# Shaping a helical minibinder against a Streptomyces carrier domain

The target is a carrier domain-containing protein from Streptomyces, possibly just one domain of it: MAIHRKHSAVPEALGQIWCRTLKVDSVDADSDFFGLGGHSLLAIRVSMLAAKEFSVDVPAADLLTDSLFSSMVERIEAASQRTETAELATTSTGTEA

The starting design is an 82-residue minibinder: SNSIAARLARRRGIAGGMTPEERREIIRELRRIIRRLRRDYPDYLRYMKENPEDIEEEMELARKLIDLITEFTRELIALLRA

Backbone model:
Amino acid sequence: MAIHRKHSAVPEALGQIWCRTLKVDSVDADSDFFGLGGHSLLAIRVSMLAAKEFSVDVPAADLLTDSLFSSMVERIEAASQRTETAELATTSTGTEA
Amino acid sequence: SNSIAARLARRRGIAGGMTPEERREIIRELRRIIRRLRRDYPDYLRYMKENPEDIEEEMELARKLIDLITEFTRELIALLRA
């Protein structure tokens, strides 16, 4: 029994960012950014858009080193989890004072 | 603290020192990425000159692209000297 779907909203939102930026109709887990016609400028732009969308650091260097769509999803999901955990820790530290 | 080479190593599961094959693979990957970045830069400069109304955003993107070329090249040189 699955308690929740184990995926977040990241794949849908990131997919829309890729589709809009690359001017393609859809992307899937095996889509490669450069295989879909991406280039270095678009990689920077997509990374900046993703950082804004998900409120996490999304280095363009990571997309340049691993350009698979599912890999970028995983990196953003991991970064979002770390940010959430850090915010909870900061809140706890703040109450000590 | 999170250099590109360190990120590549962690992503590949490399802890500690690299084997000669792992090092060669990382060098090859860095060279491929640098080649892509350098290929794209002249086209981007041309775009900026032809589309001055977007200059503020495009200047930021140009700076980020130059920073990436510099960063990857620095990592490659360090790895070749190691």

The site is mostly helical. Target residues L41, I44, M48, A61 and L64 form a hydrophobic patch, accompanied by F34, the polar S40 and T65, the acidic D62 and D66, and the basic R45 and R75. Binder helix 1 meets the acidic side, helix 2 reaches from target T65 to L41, and helix 3 covers the patch.

All structures and binding outcomes here are computed predictions, not measurements. Each trial makes one or two replacements in the best design so far, called the reference.

## Helices 1 and 2 around the site

Is the I26→V variant a better binder than the starting design? No, it is predicted to be about equal. Neither side chain at this helix 2 position makes lasting contact with the target, so the reference stays.

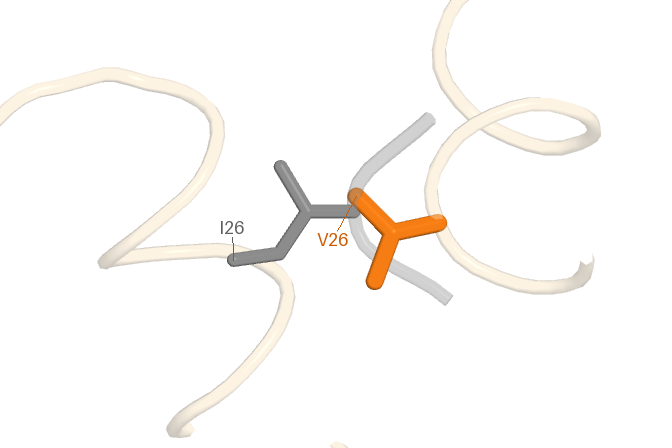
I26→V is shown with the old side chain gray and the new one orange; target residues, blue in close-ups, are too distant to appear here. Each close-up shows one of several predicted models, with close polar atoms joined by dashes; the description keeps to bonds found in a majority of the models.

What does L8→I do to the interaction? It is predicted to tighten it. Both residues rest against target T65 from helix 1, so the contacts alone don't explain the gain, though isoleucine's branch nearer the backbone may fit more snugly. I8 joins the reference.

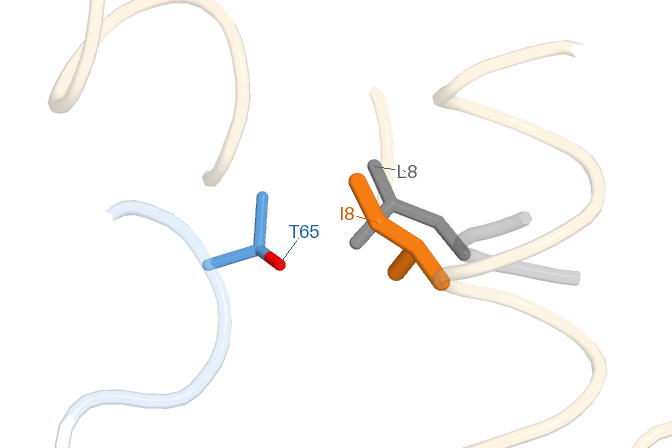
L8→I is shown beside target T65.

Should I4→M with R36→E be a priority to make? No, predicted binding falls sharply. In helix 1, M4 keeps the contact with target A61. In helix 2, E36 gives up arginine's contact with target F34 and only grazes target S40, while binder I33 loses target L64 and T65. A disturbed helix 2 is plausible, but either replacement could contribute.

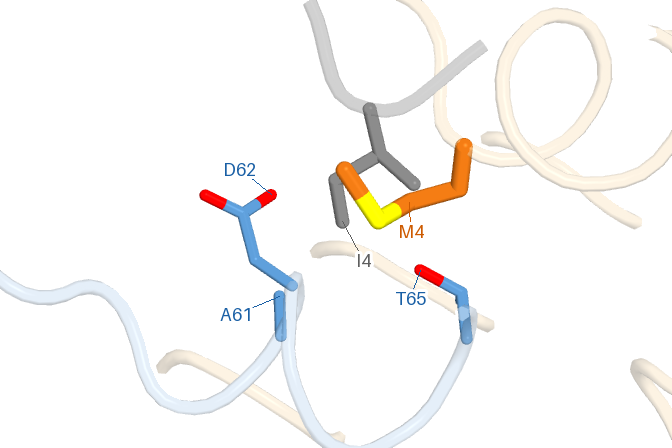
I4→M is shown with target A61, D62 and T65.

## The hydrophobic patch

What would you anticipate from L61→T with F72→V? The prediction is a steep decline. In helix 3, T61 still meets target I44 and adds L41, but V72 reaches none of the ring's partners, target A61, L64 and T65. Binder I33 and L37 also lose target L64, suggesting that the smaller side chains leave the patch poorly covered.

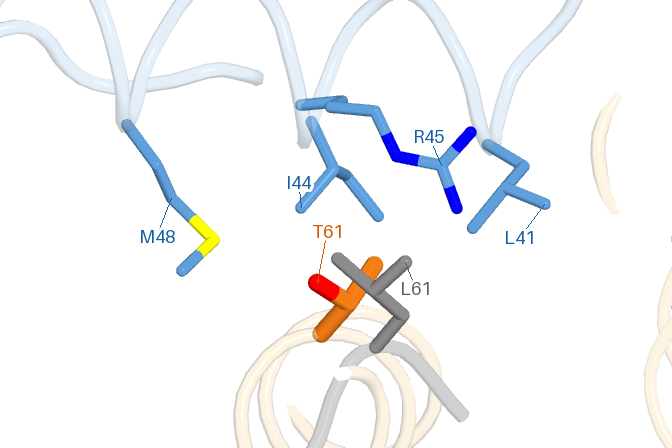
L61→T is shown with target L41, I44, R45 and M48.

Does I33→F with Y44→W make a stronger binder or a weaker one? A much weaker one, as modelled. In helix 2, W44 keeps the contact with target L41, whereas F33 holds target T65 but loses L64. Binder L68 loses that leucine too. The added bulk may spoil the fit, despite a new salt bridge from binder R11 to target D66.

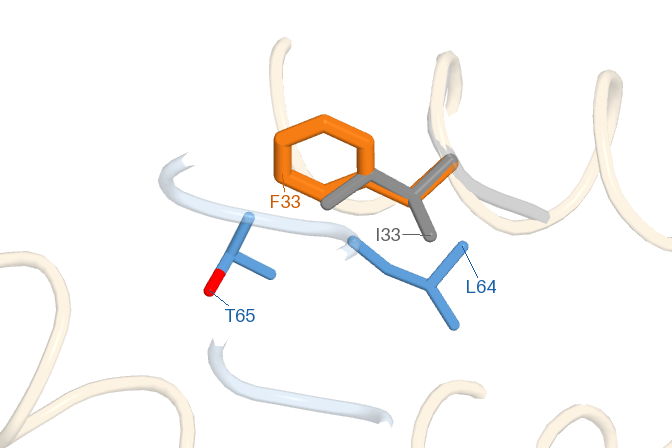
I33→F is shown with target L64 and T65.

Is the variant with E29→R and F72→S better than the reference? No, it is predicted to bind far worse. R29 loses a glancing contact from helix 2 to target T65, and the small, polar S72 lets go of target A61, L64 and T65. Both pairs that remove F72 fare badly, which points to the ring without isolating it.

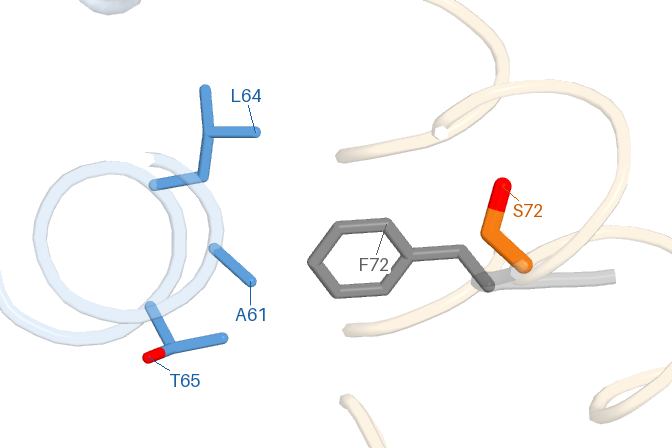
F72→S is shown with target A61, L64 and T65.

What do L37→F and L61→R do to the interaction? They are predicted to loosen it greatly. In the reference, binder L37 meets target L64 and binder L61 meets target I44. The variant cannot be placed reliably on the target, so its contacts are unknown. A bulky ring and a new charge may suit these hydrophobic spots poorly.

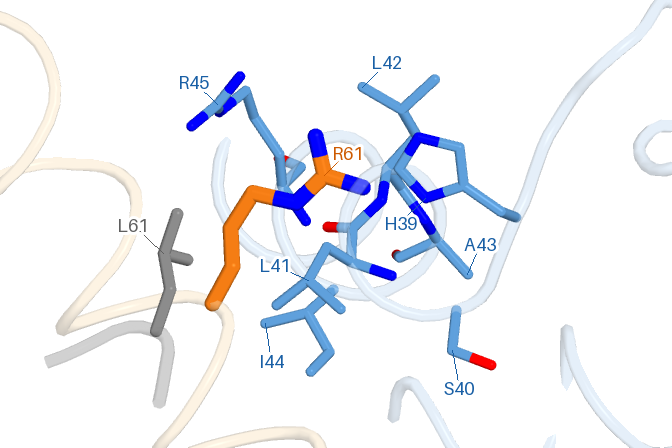
L61→R is shown with the variant laid onto the earlier design's pose, near target residues including L41, I44 and R45.

## The rim and its hydrophobic neighbours

Does R7→A deserve priority? No, predicted binding falls. From helix 1, R7 lies against target D62 and forms a salt bridge with it, and alanine can do neither. Binder R11 gains a bridge to target D66, which apparently does not make up the loss.

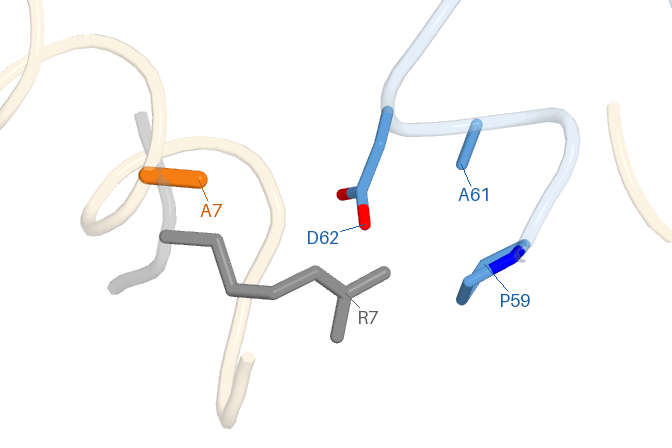
R7→A is shown with target P59, A61 and D62.

What would you expect from L37→N? A large decline is predicted. The polar asparagine leaves target L64 for S40, and binder D40 loses a hydrogen bond and close packing with that serine. Binder L68 also loses target I44. This lone replacement suggests that leucine helps seat helix 2 and its neighbours.

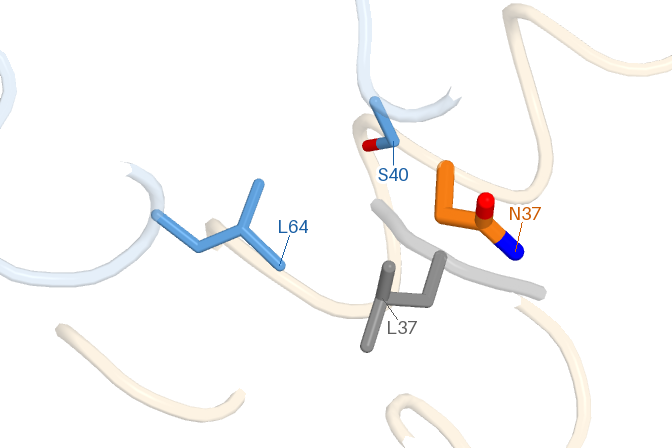
L37→N is shown with target S40 and L64.

Is the variant with I4→V and K64→S stronger or weaker? It is predicted to be weaker. V4 only brushes target A61, where isoleucine sits firmly. In helix 3, S64 keeps target I44 but loses M48, which lysine's long chain reaches. Both replacements shorten a side chain, and either could account for the loss.

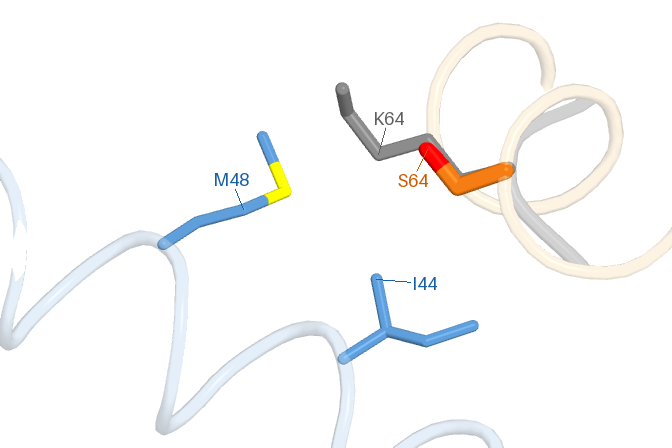
K64→S is shown with target I44 and M48.

Do R11→E and K64→R make a better binder? No, modelled binding is far worse. R64 preserves the contacts with target I44 and M48. In helix 1, R11 rests against target D66, whereas E11 hydrogen-bonds to target T65 but brings negative charge close to D62 and D66. Binder I4 also loses target A61. Repulsion is a likely cause, though the pair cannot prove it.

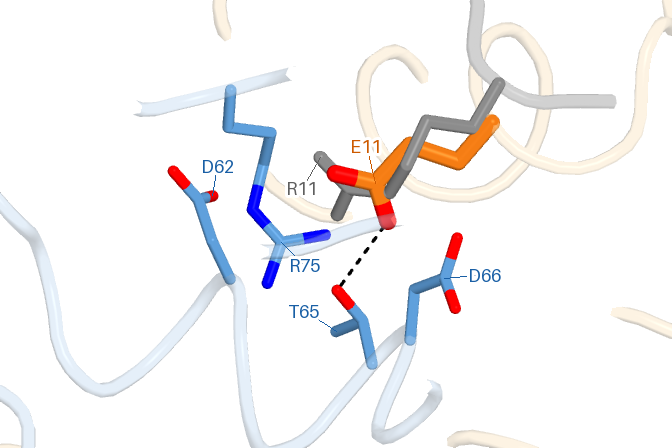
R11→E is shown with target D62, T65, D66 and R75.

How do R36→V and L37→T affect the interaction? They loosen it considerably in the prediction. V36 loses target F34, and T37 trades target L64 for S40, as asparagine does. Binder D40 shifts its packing from target S40 to H39, again hinting that helix 2 sits differently.

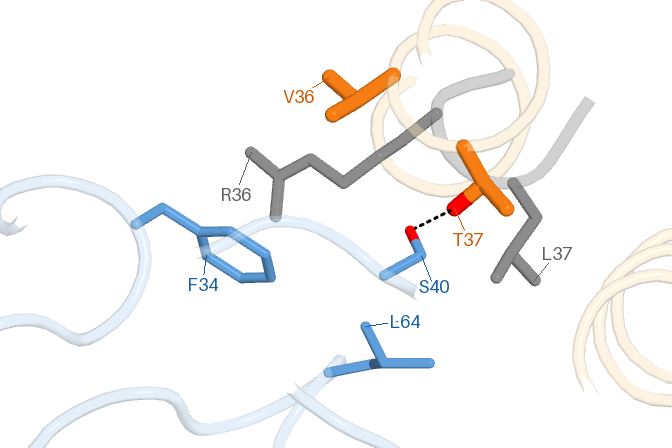
L37→T and R36→V are shown with target F34, S40 and L64.

Is R7→Q with E29→I worth prioritizing? No, computed binding drops steeply. The neutral Q7 loses the salt bridge and only skims target D62, while I29 loses the faint contact with target T65. The missing charge fits the alanine result, but the contacts don't explain why this drop is larger.

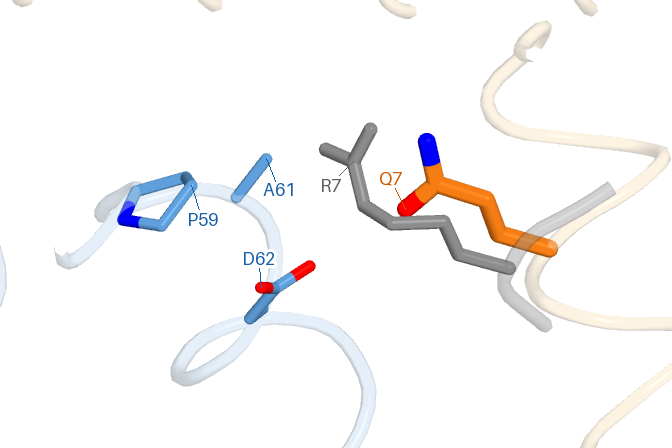
R7→Q is shown with target P59, A61 and D62.

## Helix 2 near target F34 and L41

What outcome would you anticipate for R36→I alone? A decline in predicted binding. I36 loses target F34 and only grazes S40, while binder L37 and L65 lose target L64 and L41, respectively. Arginine can lie along an aromatic ring, and none of the shorter residues tried here keeps that contact, so reach may matter.

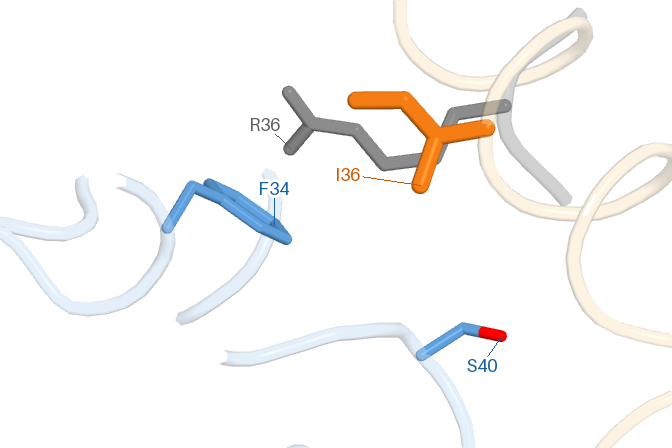
R36→I is shown with target F34 and S40.

Do E29→L and Y44→F give a stronger binder or a weaker one? A stronger one, by prediction. L29 brushes target T65 as glutamate does, and F44 meets target L41 as tyrosine does. Binder R11 moves from simple contact with target D66 to a salt bridge. More hydrophobic side chains may suit these edges, but neither replacement can be credited alone. Both join the reference.

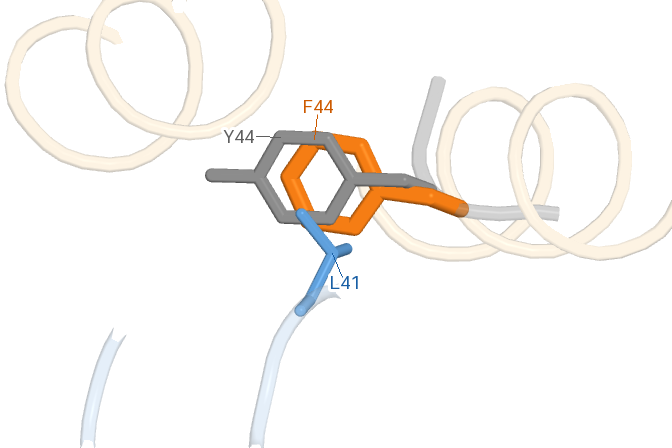
Y44→F is shown beside target L41.

## Helix 1 and the adjoining loop

Is the I4→N variant better than this reference? No, it is predicted to bind far worse. N4 loses target A61, binder R7 loses its bridge to target D62, and binder I8 leaves target T65. Isoleucine seems to anchor helix 1 in a way that a polar amide cannot.

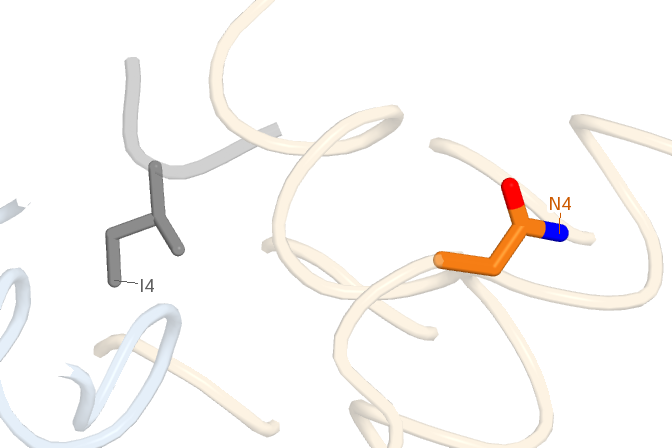
I4→N is shown with the old binder laid onto the new pose and no target residue near enough to draw.

What does A15→K do to the interaction? Nothing notable, as predicted binding holds. Neither residue at this loop position engages the target steadily, and the reference keeps alanine.

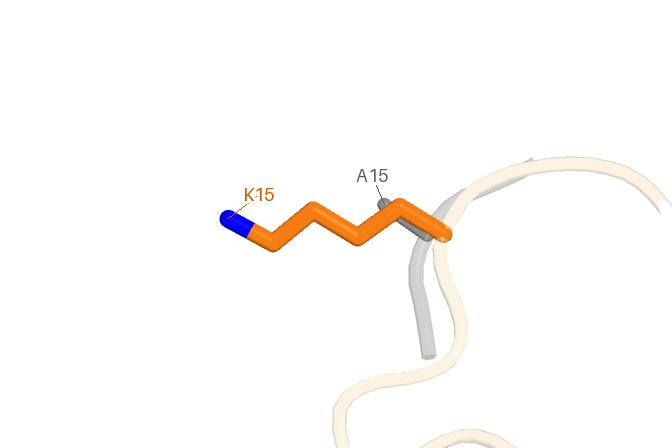
A15→K is shown with no target residue close enough to appear.

## The whole interface

The best design carries L8→I, E29→L and Y44→F, and is predicted to bind far better than the start: SNSIAARIARRRGIAGGMTPEERREIIRLLRRIIRRLRRDYPDFLRYMKENPEDIEEEMELARKLIDLITEFTRELIALLRA

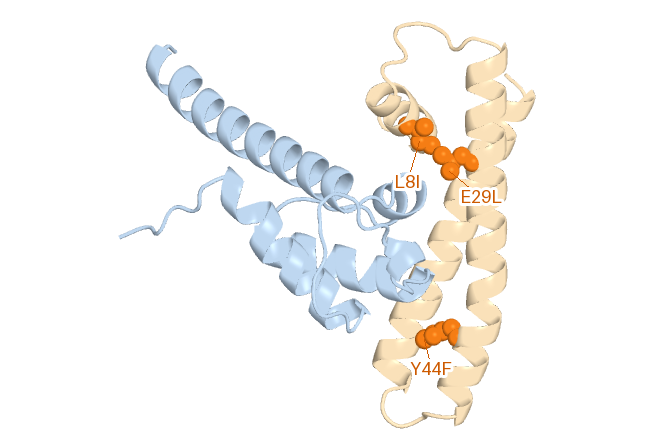
The final complex is shown with the target pale blue, the binder pale orange and the side chains changed from the start as orange spheres.

The predictions favor a closely fitted hydrophobic centre, with binder I33, L65, L68 and F72 together covering target I44, A61, L64 and T65. Binder F44 meets target L41, and the long K64 reaches target M48. Leucine is also favored at binder position 37, although it makes no steady contact in the final model. So is leucine at position 29, at least alongside F44.

On helix 1, they favor isoleucines at positions 4 and 8 against target A61 and T65, and arginines at 7 and 11 facing target D62 and D66. On helix 2, they favor R36 against target F34. Binder D40 hydrogen-bonds to target S40 and binder E58 pairs with target R45, though no trial replaces either.

The changes to avoid, as far as the predictions go, are polar residues at binder positions 4 and 37 and the loss of arginine at 7 or 36. Paired replacements add more tentative warnings against shrinking F72, enlarging I33 or placing negative charge beside the target's aspartates.